User: What surface does this 86-residue minibinder cover on its target, a glutaredoxin family protein from Nitrospirota?

Target: MITITFYAKDGCWFCDMVEETMNGYQEKYGLEITKIDISTDEDLYDLYRFDIPVLEFEDGTTLHGRIKKQDLLAAISRNMKG

Starting binder: SKFEREALALVKEIARRAKIRAERGEVNFQEAIYDEEKGKVEPQPIPADSIEEAIEIIKEKLSKETHPKVKLLYELFIKALEEVLQ

Modelled complex:
Amino acid sequence: MITITFYAKDGCWFCDMVEETMNGYQEKYGLEITKIDISTDEDLYDLYRFDIPVLEFEDGTTLHGRIKKQDLLAAISRNMKG
Amino acid sequence: SKFEREALALVKEIARRAKIRAERGEVNFQEAIYDEEKGKVEPQPIPADSIEEAIEIIKEKLSKETHPKVKLLYELFIKALEEVLQ
């Protein structure tokens, strides 16, 4: 089980793309995705508005922006080895 | 004006980040948009592979835009991006 915190907002094309990619891998790699809409919290918006989509893994790894499939898979692999 | 100050601050920060990302070979660029319902300017990813391509995308958007605040935002953004290419 790999926990990913996913910071996003509506109207973000790359957020939608990475979400679809993660959903496609969810069952295969046991992903537990917590999606957080940064527009609902001013502090989160201020922290992440230049970086969304942002993925945070349990090991502290973060990915942001135009996230490549290979970078996502590498982060998943790292967290599987834990 | 408040809008102009906020727009300028945003586009300069986006351009600064774009230059750093381009120097590192990262294809992760953003544009500035105006959210009229919230009265805010916001960053948003842009499907561009280079700063030059981002400029062309925003110039095309500017040519079709009729909202005065959005036109100003695009003009400021283009200028900020052109400045970091120097």
């Amino acid at each position: 089980m790999i926990t990913i915190t996913f910071y996003a907002k509506d109207g973000c094309w790359f957020c939608d793309m990475v979400e679809e990619t993660m959903n496609g891998y969810q069952e295969k790699y046991g992903l537990e995705i917590t999606k957080i809409d940064i527009s609902t919290d001013e502090d989160l918006y201020d922290l992440y508005r230049f970086d969304i989509p942002v993925l945070e893994f349990e090991d502290g790894t973060t990915l942001h922006g135009r996230i490549k499939k290979q970078d996502l898979l590498a982060a998943i692999s790292r967290n599987m080895k834990g | 004006s408040k809008f102009e100050r906020e727009a300028l601050a945003l586009v300069k920060e986006i351009a600064r980040r774009a230059k750093i990302r381009a120097e590192r070979g990262e294809v992760n660029f953003q544009e500035a948009i105006y959210d009229e319902e919230k009265g805010k300017v916001e960053p948003q990813p842009i499907p561009a592979d280079s700063i030059e391509e981002a400029i062309e995308i925003i110039k095309e958007k500017l040519s079709k835009e009729t909202h005065p605040k959005v036109k100003l935002l695009y003009e400021l953004f283009i200028k900020a991006l052109e400045e970091v290419l120097q």

Advisor: It covers mostly loops, with some helix and strand. The patch includes the target's aromatic Phe14 and Phe50, its charged Lys9, Arg49, Asp51 and Arg66, and its His64. All structures and outcomes here are computational estimates, not measurements.

User: The first step is N28E+P43Q. Binder Asn28 hydrogen-bonds to target His64, and binder Pro43 rests against target Arg49 and Phe50. What happens?

Advisor: The pair brings a predicted loss. The variant has no reliable placement on the target, and either mutation could be responsible.

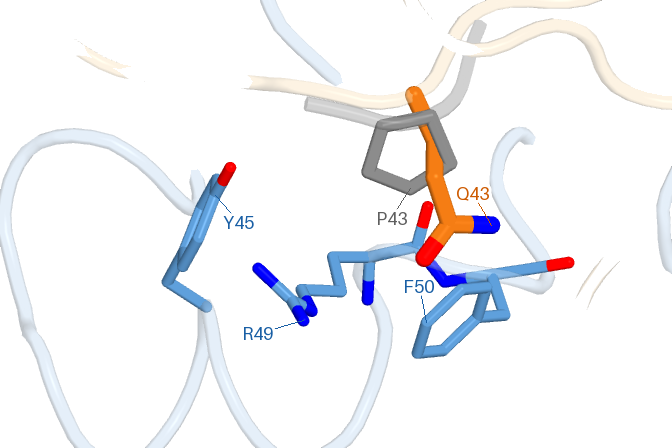
P43Q laid onto the earlier pose, with the old side chain gray, the new one orange and target Tyr45, Arg49 and Phe50 blue. Here and below, any dashes link polar atoms that lie close in one sampled model; a bond that most other predictions lack is treated as absent in the text.

User: What about E13H? Glu13, in the binder's first helix, lies against target Phe50.

Advisor: That is a predicted loss, with an uncertain pose. Histidine may fit beside the ring less easily than flexible glutamate.

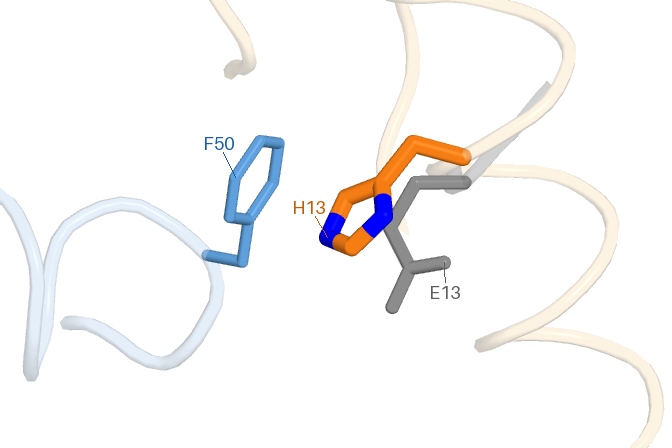
E13H beside target Phe50.

User: And P43M alone, at the second-strand proline touching target Arg49 and Phe50?

Advisor: Again a loss is predicted, and no dependable pose emerges. Proline's compact ring and restricted backbone may matter more here than hydrophobicity alone.

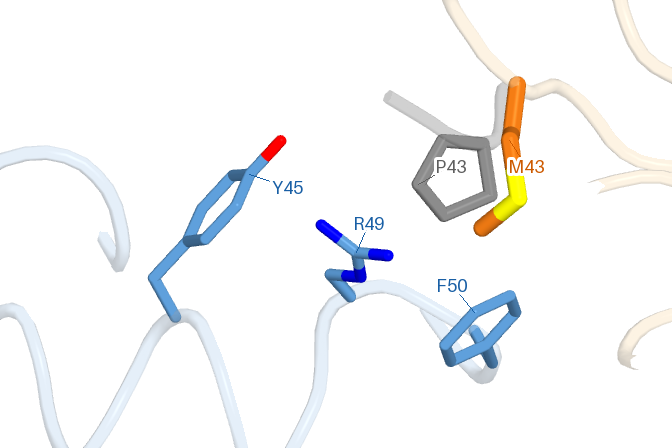
P43M with target Tyr45, Arg49 and Phe50.

User: Next is Q44M+P47D. The binder's strand residue Gln44 grazes target Gly11, and its loop residue Pro47 grazes target Phe14.

Advisor: This gives a predicted gain and becomes the running best. Met44 settles against target Gly11 and Cys12, while Asp47 meets target Phe14 and forms a salt bridge with target Arg66. Closer packing and charge pairing could both help, but their shares are unknown.

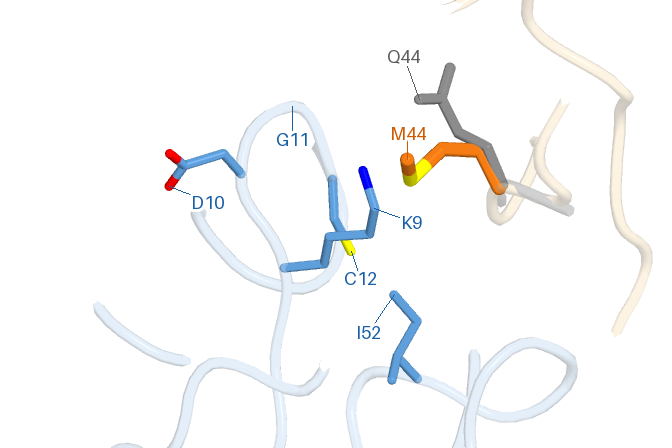
Q44M with target Lys9, Asp10, Gly11, Cys12 and Ile52.

User: How does P43Y+D47V fare? Pro43 touches target Arg49 and Phe50, and Asp47 touches target Phe14 and Arg66.

Advisor: The predicted loss is large, and the pose is unresolved. Tyrosine may crowd the proline's site, and valine cannot form a salt bridge.

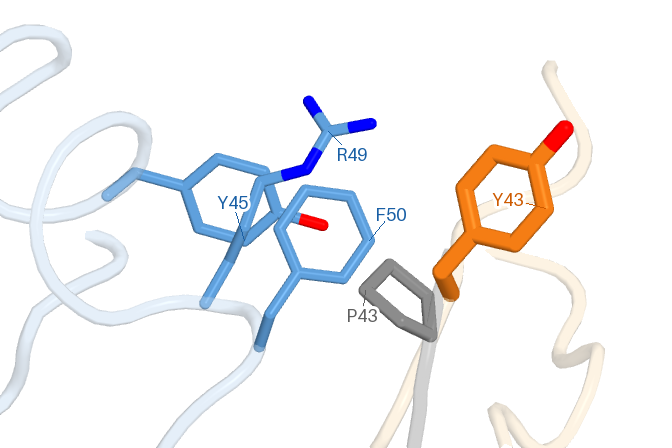
P43Y with target Tyr45, Arg49 and Phe50.

User: E42D shortens the second-strand acid that pairs with target Lys9. Does that matter?

Advisor: The prediction is essentially unchanged, so Glu42 stays. Aspartate keeps the bridge, adds one to target Arg49, and both touches and hydrogen-bonds to target Tyr45. The contacts don't explain why these additions bring no benefit.

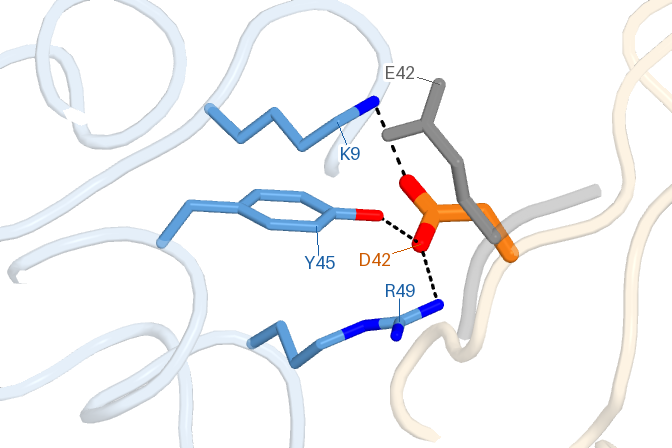
E42D with target Lys9, Tyr45 and Arg49.

User: What of L10M, where the binder's first helix meets target Phe50?

Advisor: No real change is predicted, and Leu10 remains. Methionine also lies against the ring, suggesting that either aliphatic side chain serves.

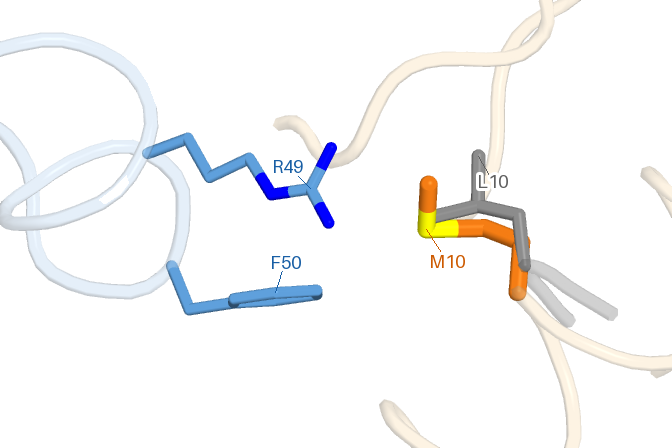
L10M near target Arg49 and Phe50.

User: Then comes L10F+D47I. Leu10 contacts target Phe50, and Asp47 contacts target Phe14 and Arg66.

Advisor: A large predicted loss follows, without a trustworthy pose. Phenylalanine may be too bulky, and isoleucine removes the charge facing target Arg66, but neither mutation is tested alone.

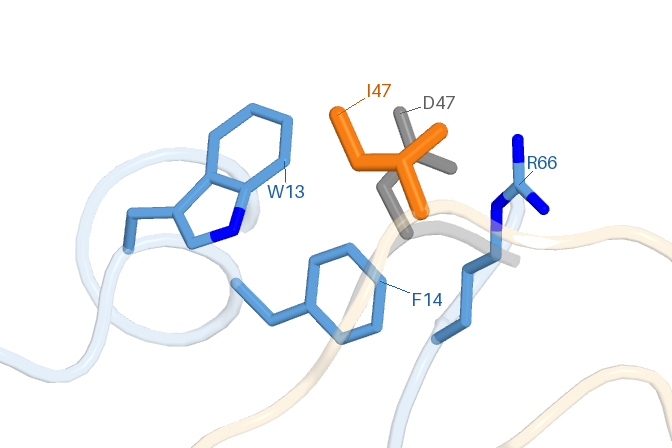
D47I with target Trp13, Phe14 and Arg66.

User: And K38R? Lys38, in a binder loop, just brushes target Ser39.

Advisor: It comes out about level in the predictions and is not kept. Arg38 sits near the like charge of target Lys9, while binder Glu26 gains a hydrogen bond to target His64. These effects may offset each other.

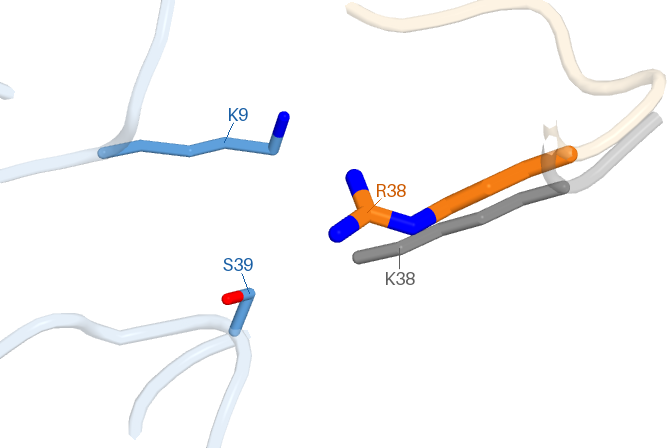
K38R near target Lys9 and Ser39.

User: Next is E42R+I46L. Glu42 pairs with target Lys9, and the binder's loop residue Ile46 lightly touches target Phe14.

Advisor: Together they cause a large predicted loss, leaving the placement uncertain. Turning an attraction to target Lys9 into repulsion is a plausible cause, though Leu46 may contribute.

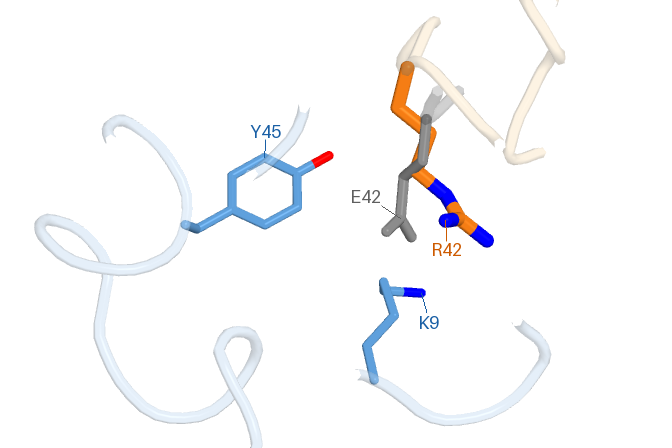
E42R with target Lys9 and Tyr45.

User: What does N28F do to the loop position that hydrogen-bonds to target His64?

Advisor: It yields a predicted gain and is the new running best. Phe28 nestles against target Phe14, Asp51, His64 and Gly65, and binder Glu26 now hydrogen-bonds to that histidine. Binder Asp47 loses its contacts with target Phe14 and Arg66, so the ring's broad packing seems to outweigh that cost.

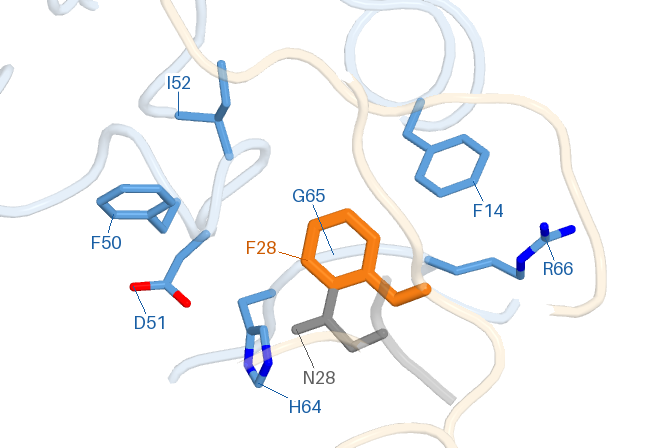
N28F with target Phe14, Phe50, Asp51, Ile52, His64, Gly65 and Arg66.

User: How about I14N? Ile14, in the binder's first helix, presses against target Phe50.

Advisor: Here the predictions show a large loss. Asn14 hardly reaches the ring, and although binder Asp47 regains its bridge to target Arg66, that does not compensate. A well-fitting nonpolar side chain appears important here.

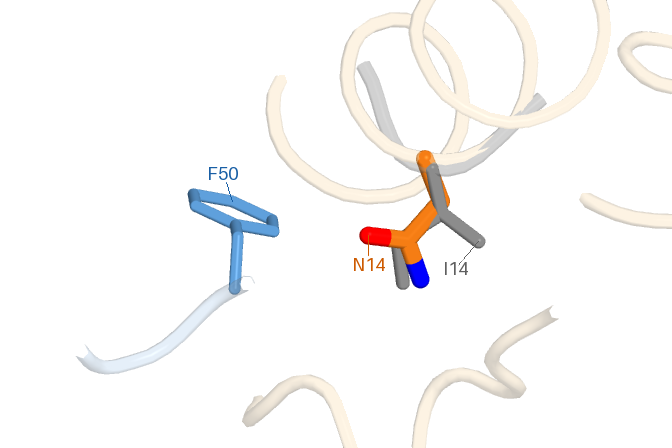
I14N beside target Phe50.

User: And I14Y+M44L? Ile14 meets target Phe50, while Met44 covers target Gly11 and Cys12.

Advisor: The result is a large predicted loss, with no credible pose. Tyrosine could be too big, or branched leucine could fit less well than methionine. This step cannot separate the two.

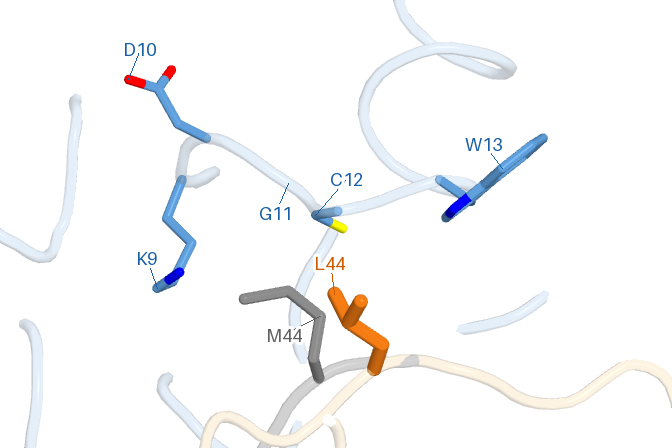
M44L with target Lys9, Asp10, Gly11, Cys12 and Trp13.

User: Now Q30M+A48V. Gln30, in the binder's first strand, touches target Phe50 and hydrogen-bonds to its backbone. The loop residue Ala48 makes a backbone hydrogen bond to target Arg66.

Advisor: A predicted gain makes this the running best. Met30 gives up the hydrogen bond but lies against target Phe50 and Asp51. Val48 keeps its backbone bond, and binder Asp47 again engages target Phe14 and Arg66. Better packing or a better-seated loop could be the reason, and neither mutation can take sole credit.

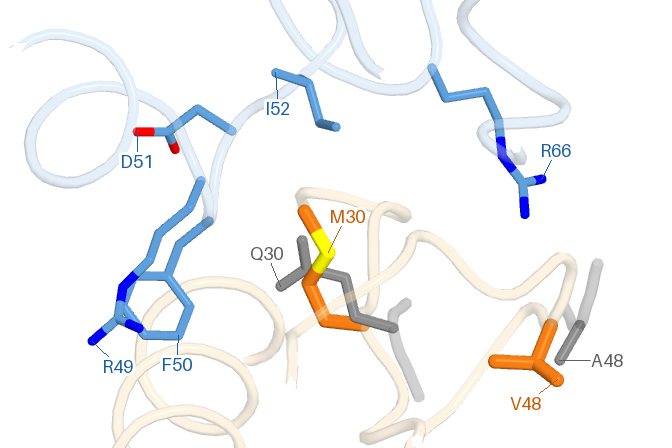
Q30M and A48V with target Arg49, Phe50, Asp51, Ile52 and Arg66.

User: What about A32P+P43V? Ala32, in the first strand, has no lasting target contact, and Pro43 meets target Arg49 and Phe50.

Advisor: This is a predicted loss. Pro32 makes no lasting contact either, and Val43 keeps target Phe50 but loses Arg49. Binder Met30 leaves target Asp51, while binder Glu42 reaches target Tyr45 and binder Met44 reaches target Lys9. The strands may have shifted, and proline at 32 could disturb their pairing.

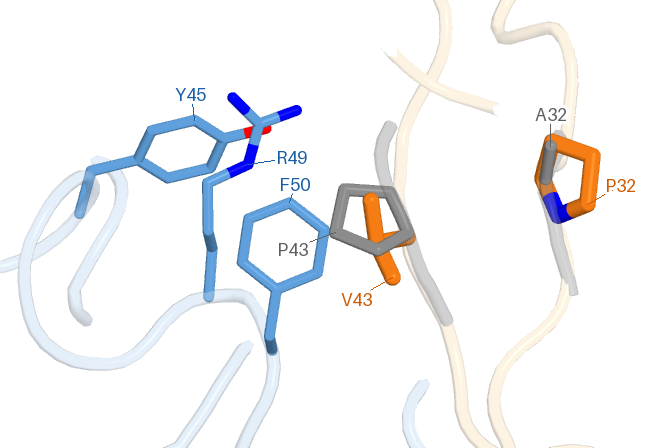
P43V and A32P with target Tyr45, Arg49 and Phe50.

User: And V27I+P43V? Val27, in a binder loop, skims target Arg66, and Pro43 again starts against target Arg49 and Phe50.

Advisor: A loss is predicted here too. Ile27 gains a backbone hydrogen bond to target Arg66, but Val43 again misses target Arg49. As before, binder Met30 leaves target Asp51 and binder Met44 touches target Lys9. The repeated pattern suggests P43V is responsible, without proving it.

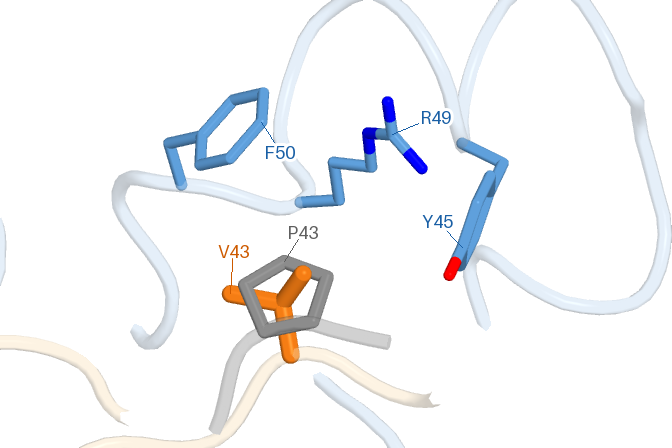
P43V with target Tyr45, Arg49 and Phe50.

User: What does E42D do on this running best, where Glu42 still pairs with target Lys9?

Advisor: The predicted effect is neutral, so Glu42 is retained. Asp42 keeps the bridge and adds packing and a hydrogen bond with target Tyr45. Charge seems to matter more than length.

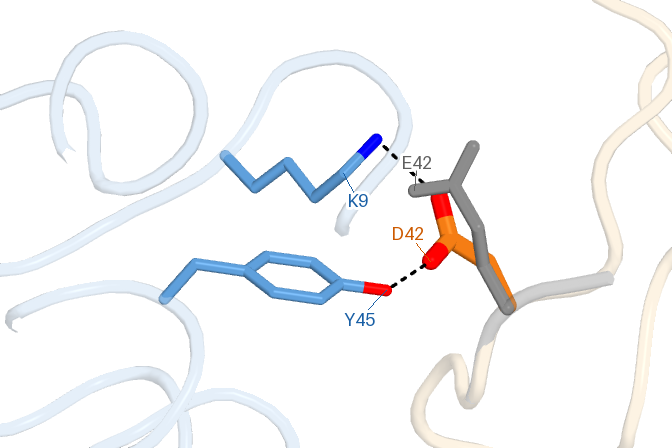
E42D with target Lys9 and Tyr45.

User: Which design is best overall?

Advisor: The one carrying N28F+Q30M+Q44M+P47D+A48V. It shows a large predicted gain over the start, and its interface is modelled with confidence.

Final binder: SKFEREALALVKEIARRAKIRAERGEVFFMEAIYDEEKGKVEPMPIDVDSIEEAIEIIKEKLSKETHPKVKLLYELFIKALEEVLQ

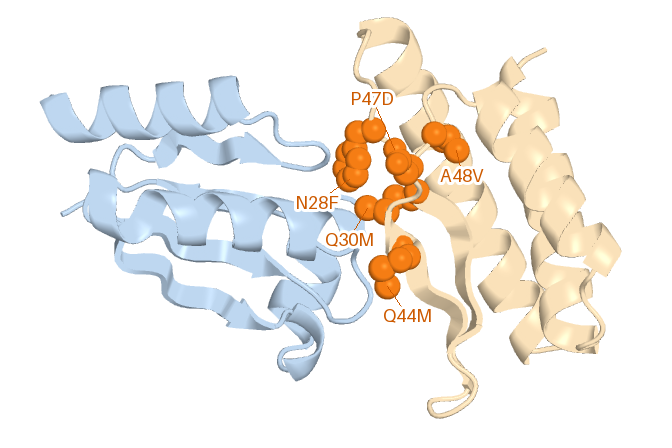
The final complex, with the target pale blue, the binder pale orange and the side chains that differ from the start as orange spheres.

User: What does this target want from a binder?

Advisor: The predictions favor a close-fitting cradle for target Phe50, built from binder Leu10, Glu13, Ile14, Arg17, Met30 and Pro43. Position 10 also accepts methionine, while 14 does best as isoleucine and 43 as proline among the residues tried.

They also favor an aromatic ring at binder position 28, between target Phe14 and His64. Methionine at 44, over target Gly11 and Cys12, is supported only as part of a pair, as are Met30, Asp47 and Val48.

Around this packing, the charges are complementary. Binder Arg21 faces target Asp51, either acid at binder position 42 faces target Lys9, and binder Asp47 and Asp49 face target Arg66.

The predictions argue against replacing binder Pro43, or placing histidine at 13 or asparagine at 14. With less certainty, because these mutations come only in pairs, they also disfavor aromatics at 10 or 14, a positive charge at 42 and nonpolar replacements for Asp47.